The HicA toxin from Dehalococcoides poses a problem of mixed chemistry. The site addressed here spans strands, a loop and helical surface, and it sets nonpolar methionine, proline and valine side chains among arginines, a lysine and a glutamate. A binder has to cover the greasy parts while leaving the charges with partners or access to water. All structures and outcomes described here come from model predictions, and none has been measured.

Target sequence: MSIEKLINQIKANPNKVTEADCDKLLIASGYELRRSAGSHKVYHKANSMPITIISPKSSKYVRPEYVERMTKMLKLGE

Starting nanobody: QVQLQESGGGLVQAGGSLRLSCAASGSISSIEMAGWYRQAPGKQRELVAVIEGDWTWYADSVKGRFTISRDNAKNTVYLQMDSLRPEDTAVYYCNAEFPLERGTQYWGQGTQVTVSS

Here is the predicted structure of the unmutated complex.
Amino acid sequence: MSIEKLINQIKANPNKVTEADCDKLLIASGYELRRSAGSHKVYHKANSMPITIISPKSSKYVRPEYVERMTKMLKLGE
Amino acid sequence: QVQLQESGGGLVQAGGSLRLSCAASGSISSIEMAGWYRQAPGKQRELVAVIEGDWTWYADSVKGRFTISRDNAKNTVYLQMDSLRPEDTAVYYCNAEFPLERGTQYWGQGTQVTVSS
Repeated sequence: MSIEKLINQIKANPNKVTEADCDKLLIASGYELRRSAGSHKVYHKANSMPITIISPKSSKYVRPEYVERMTKMLKLGE
Repeated sequence: QVQLQESGGGLVQAGGSLRLSCAASGSISSIEMAGWYRQAPGKQRELVAVIEGDWTWYADSVKGRFTISRDNAKNTVYLQMDSLRPEDTAVYYCNAEFPLERGTQYWGQGTQVTVSS
């Protein structure tokens, strides 16, 4: 799946975004996974505030508020 | 109107310590995420430390020497800077995000830290 198609799917339905979807987009955006602690994965890019992805045990989907913050930080919704 | 006020900067000898504070006012909620940036003359601003909940992150250049913490009752974030080096000389800025405005960043005015050799 191309990054452009992935971005369009995330914007269309932020409630059905997997951790793998976020990882692919964040790596393509120059972020790297720096730390995992429990359900938290923290991605870092030089001189940018980190982006946190939460993958609760009970769901295969990332909590949508973290998806929405990710898209805002990556400026995808302009 | 949310405002961030930094304090605690100053002149210190190499090997010394300073504690920076960043107090938030005008918010109805506690700080959700905060960071400290610094900018030396002629250099780009760099992120040096972040706190979100119990999670912290540090740039390699300050790891082991700087400690970020917060006091939610005072709505204040701290940067404890130990073993200071002349290379730490910069204007330090705090940055914060609040619940319900995730991704919207508020900035302080900056506080000067000068480390003499």

Residues are numbered sequentially along each chain, not by an antibody scheme. Each design is built on the reference, the best design up to that point, and compared with it.

The first design makes the replacement N95L at the base of CDR3, where the binder's Asn95 only grazes the target's Met49. It is predicted to be tolerated, and the reference stands. Leucine does settle against Met49, but the binder's Thr104 loses its hydrogen bond to the target's Lys72, and the gains and losses may simply cancel.

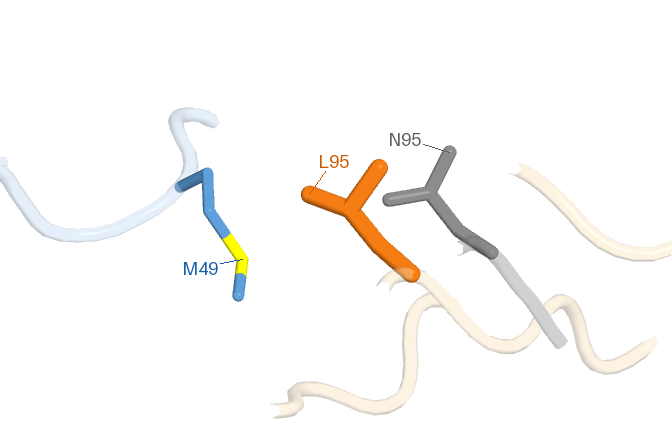
N95L beside the target's Met49, with the old side chain in gray, the new one in orange and target residues in blue. In every panel, a dashed line is a polar contact in that particular model; the discussion ignores those that don't recur across predictions.

Next come V50P and R102L together. In CDR2, Val50 rests on the target's Met49 and Pro50; in CDR3, Arg102 lies against the target's Arg69 and makes a backbone hydrogen bond to Lys72. The calculation favors the pair, which becomes the reference. Proline keeps the valine's partners, while Leu102 spreads across the target's Glu65, Tyr66 and Arg69. Removing a positive charge beside Arg69 plausibly helps, though the two replacements cannot be credited separately.

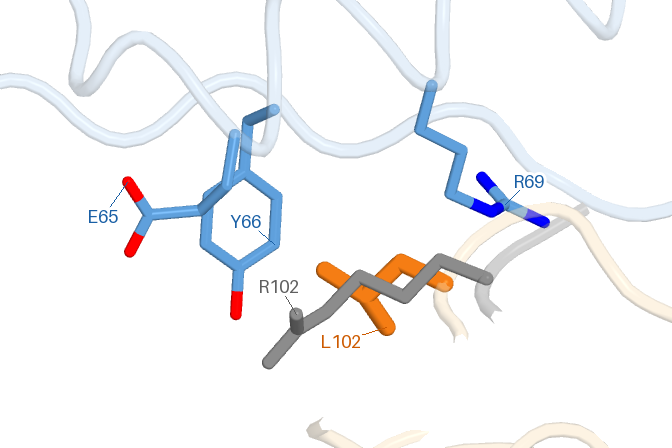
R102L with the target's Glu65, Tyr66 and Arg69.

G35F and G103D give side chains to two binder glycines, Gly35 in CDR1 at the edge of the target's Met49 and Gly103 in CDR3 brushing Arg69 and Lys72. The combination is predicted to be severely damaging. No reliable binding arrangement emerges. The phenyl ring may lack room, or the backbone may need glycine at one of these positions.

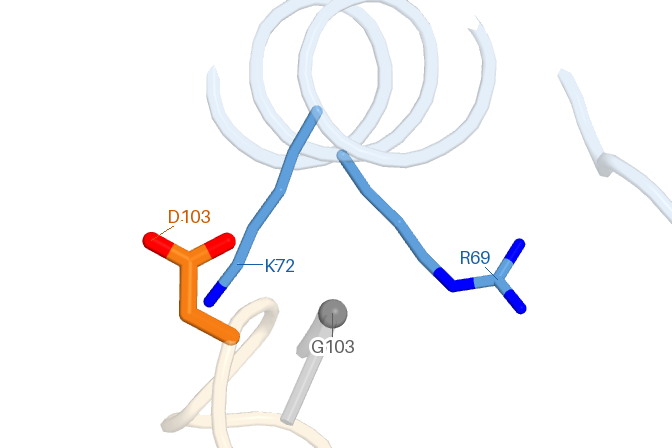
G103D laid onto the earlier design's pose, with the target's Arg69 and Lys72.

A34Y changes a CDR1 alanine that has only marginal contact with the target's Met49. This design is expected to be a far weaker binder, and the model cannot place it with confidence. Position 34 commonly faces the core of a nanobody, so a large ring could disturb the fold beneath the binding loops.

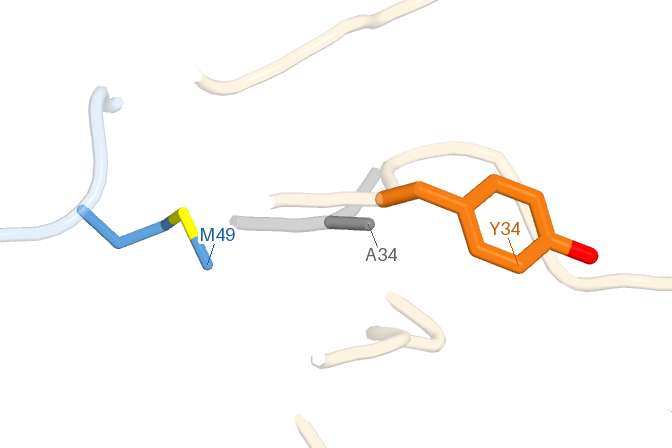
A34Y near the target's Met49.

A34L puts a smaller, purely nonpolar side chain in place of the same alanine near Met49. It too is strongly disfavored by the calculation, with no dependable pose. Since leucine has neither a ring nor a hydroxyl, size is the likelier obstacle for both replacements.

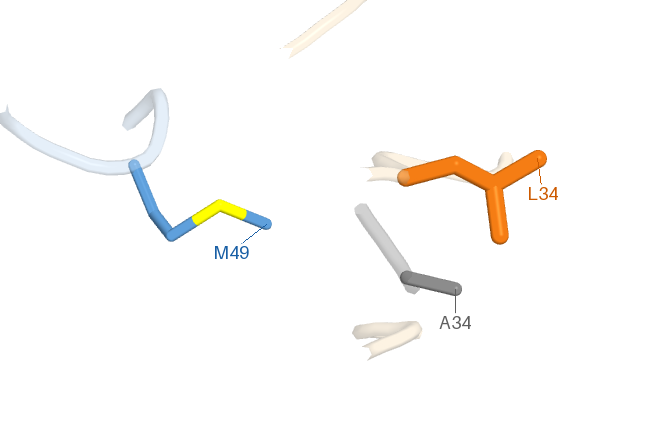
A34L near the target's Met49.

One position earlier, M33V shortens the binder's Met33, which leans on the target's Arg69. The predicted outcome is essentially unchanged, so methionine stays for now. Valine only skims the target's Met49 and Arg69, and the binder's Glu52 stops packing against the target's Thr52. Methionine's long reach appears dispensable.

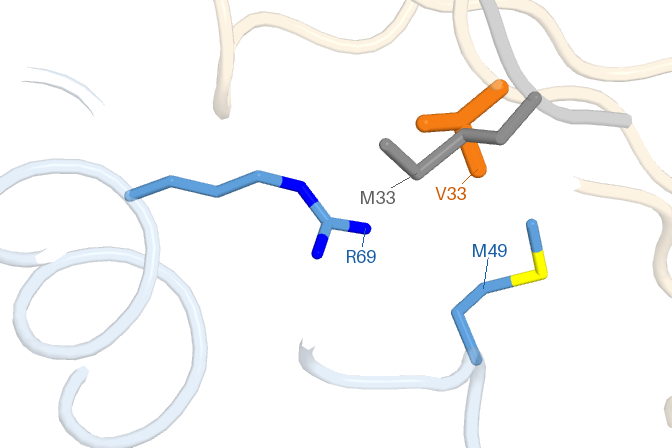
M33V with the target's Met49 and Arg69.

M33D instead places a carboxylate where that methionine meets Arg69. The replacement is predicted to be highly damaging, and the complex is no longer modelled with confidence. A nearby opposite charge does not guarantee a salt bridge: aspartate may be too short to form one while still paying to shed its water.

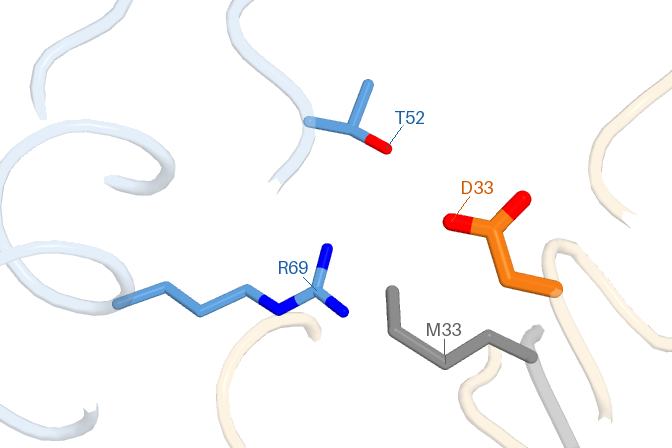
M33D with the target's Thr52 and Arg69.

The following design combines E32D and L102D. The binder's Glu32, in CDR1, hydrogen-bonds to the target's Tyr66, and Leu102 covers Glu65, Tyr66 and Arg69. A much weaker binder is expected, with no convincing pose. Asp32 might fall short of the tyrosine, and Asp102 trades nonpolar surface for a negative charge near Glu65; either could be responsible.

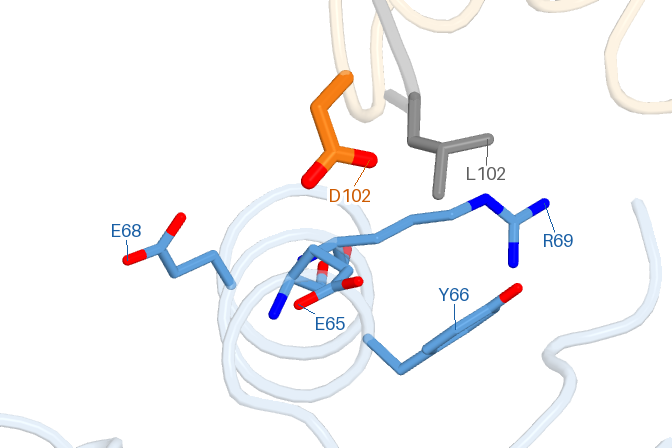
L102D with the target's Glu65, Tyr66, Glu68 and Arg69.

P50D and L102I alter the binder's Pro50, seated on the target's Met49 and Pro50, and the leucine that lies along Glu65, Tyr66 and Arg69. The calculation heavily disfavors them and finds no trustworthy complex. A charge pressed onto a nonpolar patch is the more obvious suspect, but isoleucine's different branching is not tested alone.

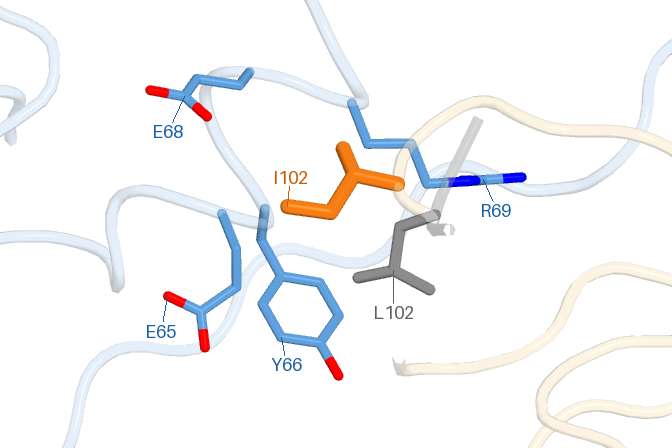
L102I laid onto the earlier design's pose, with the target's Glu65, Tyr66, Glu68 and Arg69.

A34F is paired with W55I. The binder's Ala34 scarcely reaches the target's Met49, whereas Trp55 in CDR2 covers Arg35, Val42, His44 and Pro50. Together they are predicted to be very damaging, leaving the pose unresolved. The earlier results for bulk at position 34 could account for this, so little can be concluded about isoleucine at 55.

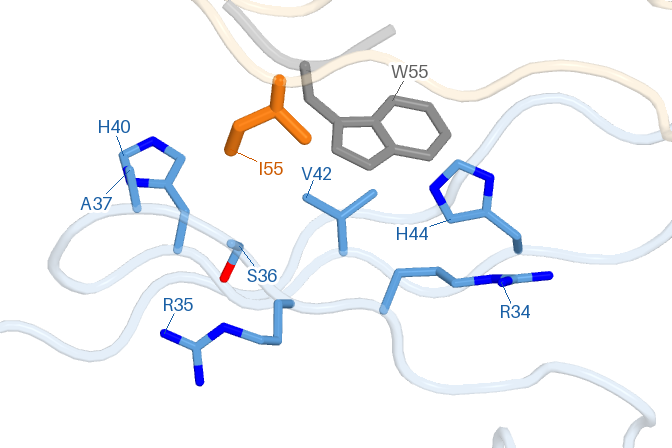
W55I with target residues including Arg34, Arg35, Val42 and His44.

M33K puts a positive charge in place of the binder methionine that rests on the target's Arg69. The design is expected to bind far more weakly and yields no credible placement. Repulsion from Arg69 is possible, but with aspartate also disfavored and valine tolerated, the simpler inference is that this position suits an uncharged side chain.

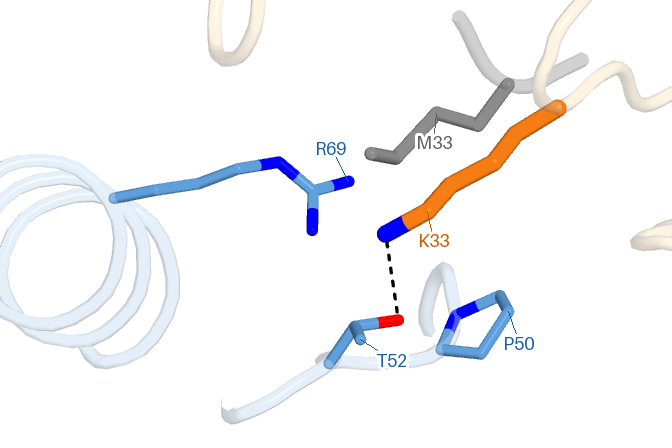
M33K with the target's Pro50, Thr52 and Arg69.

In CDR2, E52T replaces a glutamate that both hydrogen-bonds to and packs against the target's Thr52. It is predicted to be highly advantageous and becomes the reference. The new threonine contacts the target's Val42 and Pro50, and the binder's Met33 regains contact with Met49. A compact, neutral residue probably suits this nonpolar patch better than a carboxylate whose hydrogen bond may not repay the cost of burial.

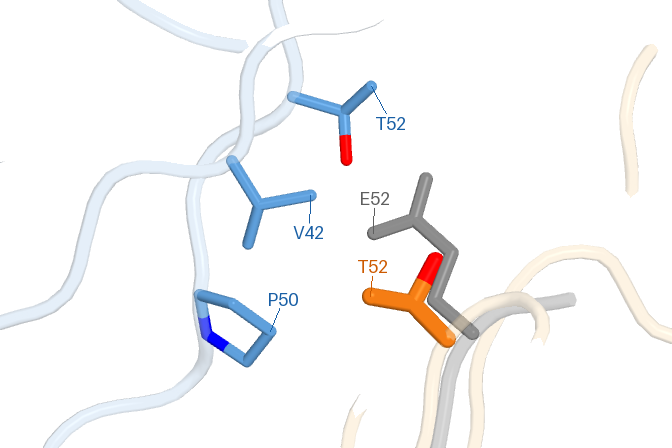
The binder's E52T with the target's Val42, Pro50 and Thr52.

P50T and N95K change two binder residues near the target's Met49: the proline that sits on it and on the target's Pro50, and the asparagine that hardly meets it. The pair is disfavored by the calculation. Thr50 retains only the target's Pro50, Lys95 finds no real partner, and the salt bridge from the binder's Asp54 to the target's Arg35 disappears. Poorer coverage of Met49 may contribute.

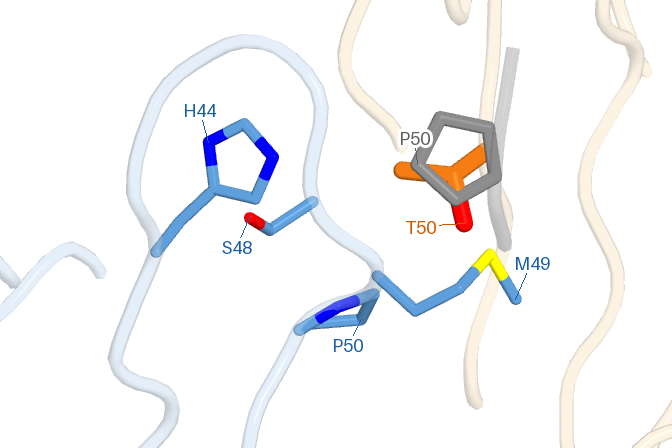
The binder's P50T with the target's His44, Ser48, Met49 and Pro50.

D54T and G103Y replace the CDR2 aspartate that pairs with the target's Arg35 and the CDR3 glycine at the fringe of Arg69 and Lys72. The expected result is a weaker binder. Thr54 still hydrogen-bonds to Arg35, and Tyr103 makes a backbone hydrogen bond to Lys72. These may not make up for the lost charge pair, although losing the glycine could also matter.

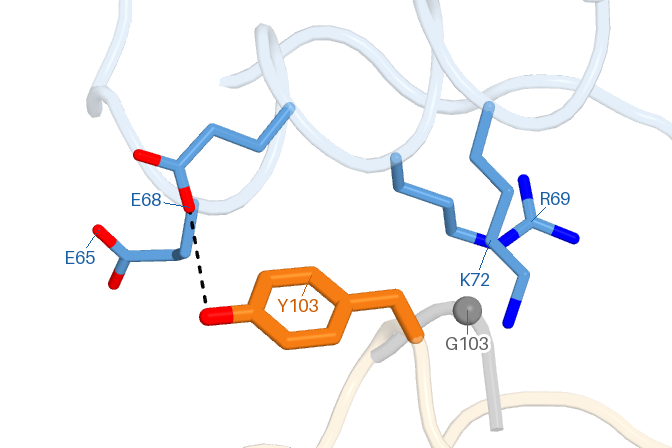
G103Y with the target's Glu65, Glu68, Arg69 and Lys72.

G35I acts alone on the binder glycine bordering the target's Met49, and is predicted to be damaging. Isoleucine reaches Met49, as does the binder's Gln105, but Met33 and framework Tyr37 both lose hold of it. The added bulk seems to displace existing packing, which would also fit the earlier result with phenylalanine.

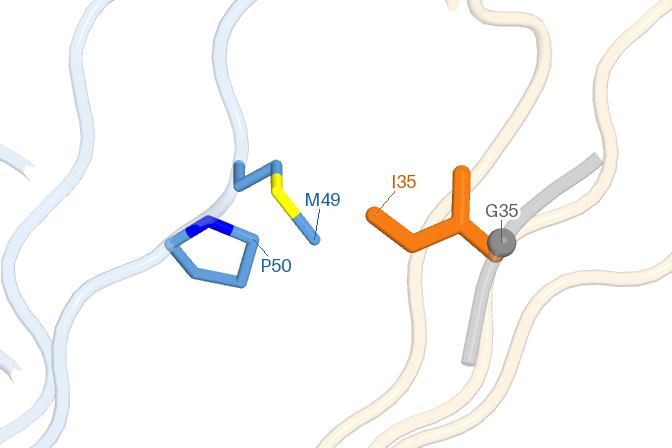
G35I with the target's Met49 and Pro50.

M33V returns, now with W55Y. In the reference, Met33 touches the target's Met49 and Arg69, and Trp55 lies across Arg34, Arg35, Val42, His44 and Pro50. The calculation favors this design, and both replacements are carried forward. Val33 contacts the target's Pro50; Tyr55 keeps all the tryptophan's partners except Arg35 and adds a hydrogen bond to His44. The earlier neutrality of M33V points toward tyrosine as the source of the gain, but that test used a different reference.

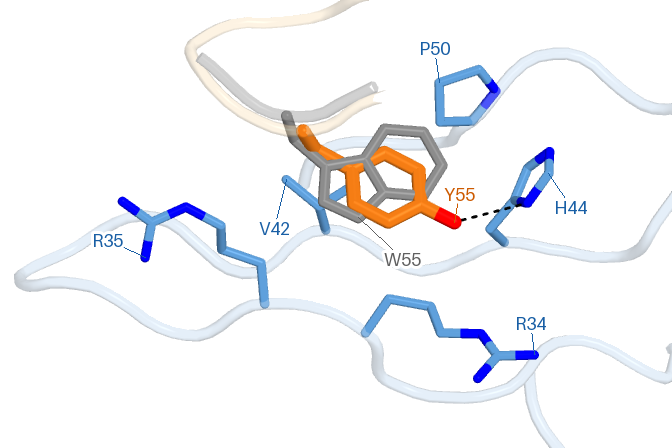
W55Y with the target's Arg34, Arg35, Val42, His44 and Pro50.

L100S changes a CDR3 leucine that makes no lasting contact with the target. The prediction is that it is tolerated without benefit, and the reference is kept. Serine makes no lasting contact either, consistent with a position outside the interface.

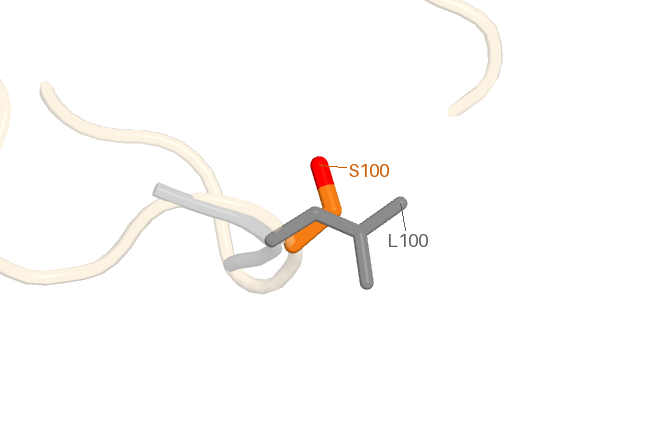
L100S, with no target residue close enough to be drawn.

W57Y comes with L102R. Trp57, in CDR2, spans the target's His44, Ala46 and Asn47, and Leu102 rests on Glu65, Tyr66 and Arg69. This is expected to be a much weaker binder. Tyr57 holds only His44, while Arg102 gains a hydrogen bond to Tyr66 but loses Arg69. The smaller ring and the restored positive charge are both plausible causes.

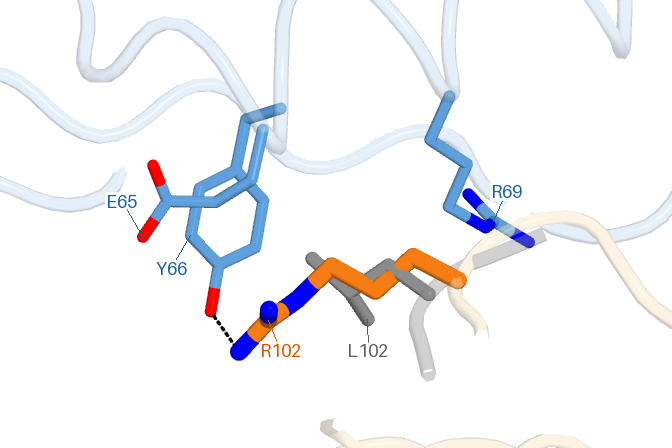
L102R with the target's Glu65, Tyr66 and Arg69.

T52I and D54N modify the binder's Thr52, which sits on the target's Val42 and Pro50, and Asp54, the partner of Arg35. They are predicted to be severely damaging. Ile52 leaves Val42 and contacts the target's Pro50 and Thr52, and Asn54 all but loses Arg35. The missing salt bridge, a poorer fit of the larger isoleucine, or both may explain the decline.

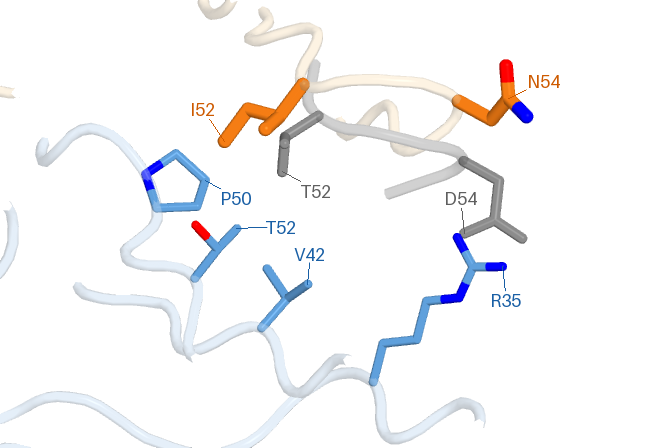
The binder's T52I and D54N with the target's Arg35, Val42, Pro50 and Thr52.

The best design overall carries M33V, V50P, E52T, W55Y and R102L. It has a confidently modelled interface and is expected to be a far stronger binder than the starting nanobody.

Final sequence: QVQLQESGGGLVQAGGSLRLSCAASGSISSIEVAGWYRQAPGKQRELVAPITGDYTWYADSVKGRFTISRDNAKNTVYLQMDSLRPEDTAVYYCNAEFPLELGTQYWGQGTQVTVSS

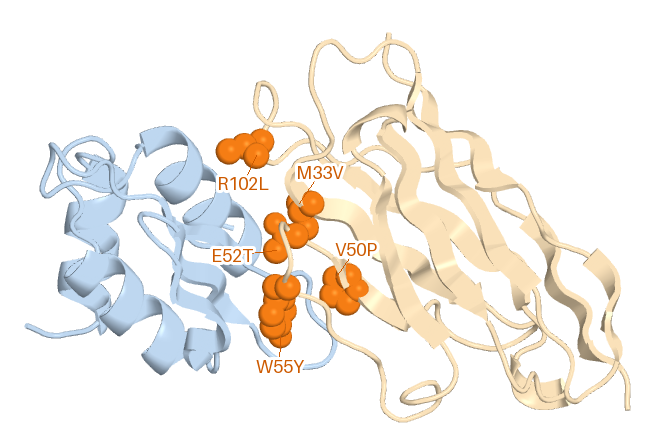
The whole final complex, with the target in pale blue, the binder in pale orange and side chains that differ from the start as orange spheres.

The predictions favor compact, uncharged side chains over the target's Val42, Met49 and Pro50. The binder supplies Val33, Pro50 and Thr52, with framework Tyr37 and Leu47 also covering Met49; threonine at 52 is the clearest single gain. Beside this patch, the favored design uses aromatic rings, with Tyr55 hydrogen-bonding to the target's His44 and Trp57 reaching Ala46 and Asn47. Its Leu102 lies along the target's Glu65, Tyr66 and Arg69, and its acidic residues have defined partners: Asp54 with Arg35, Glu97 with Arg69 and Glu32 with Tyr66.

The calculations argue against bulk at binder positions 34 and 35 and against either charge at 33. Less firmly, because these replacements came in pairs, they also discourage charge at 50 or 102, a smaller ring at 57, and loss of the aspartate at 54 or the glycine at 103.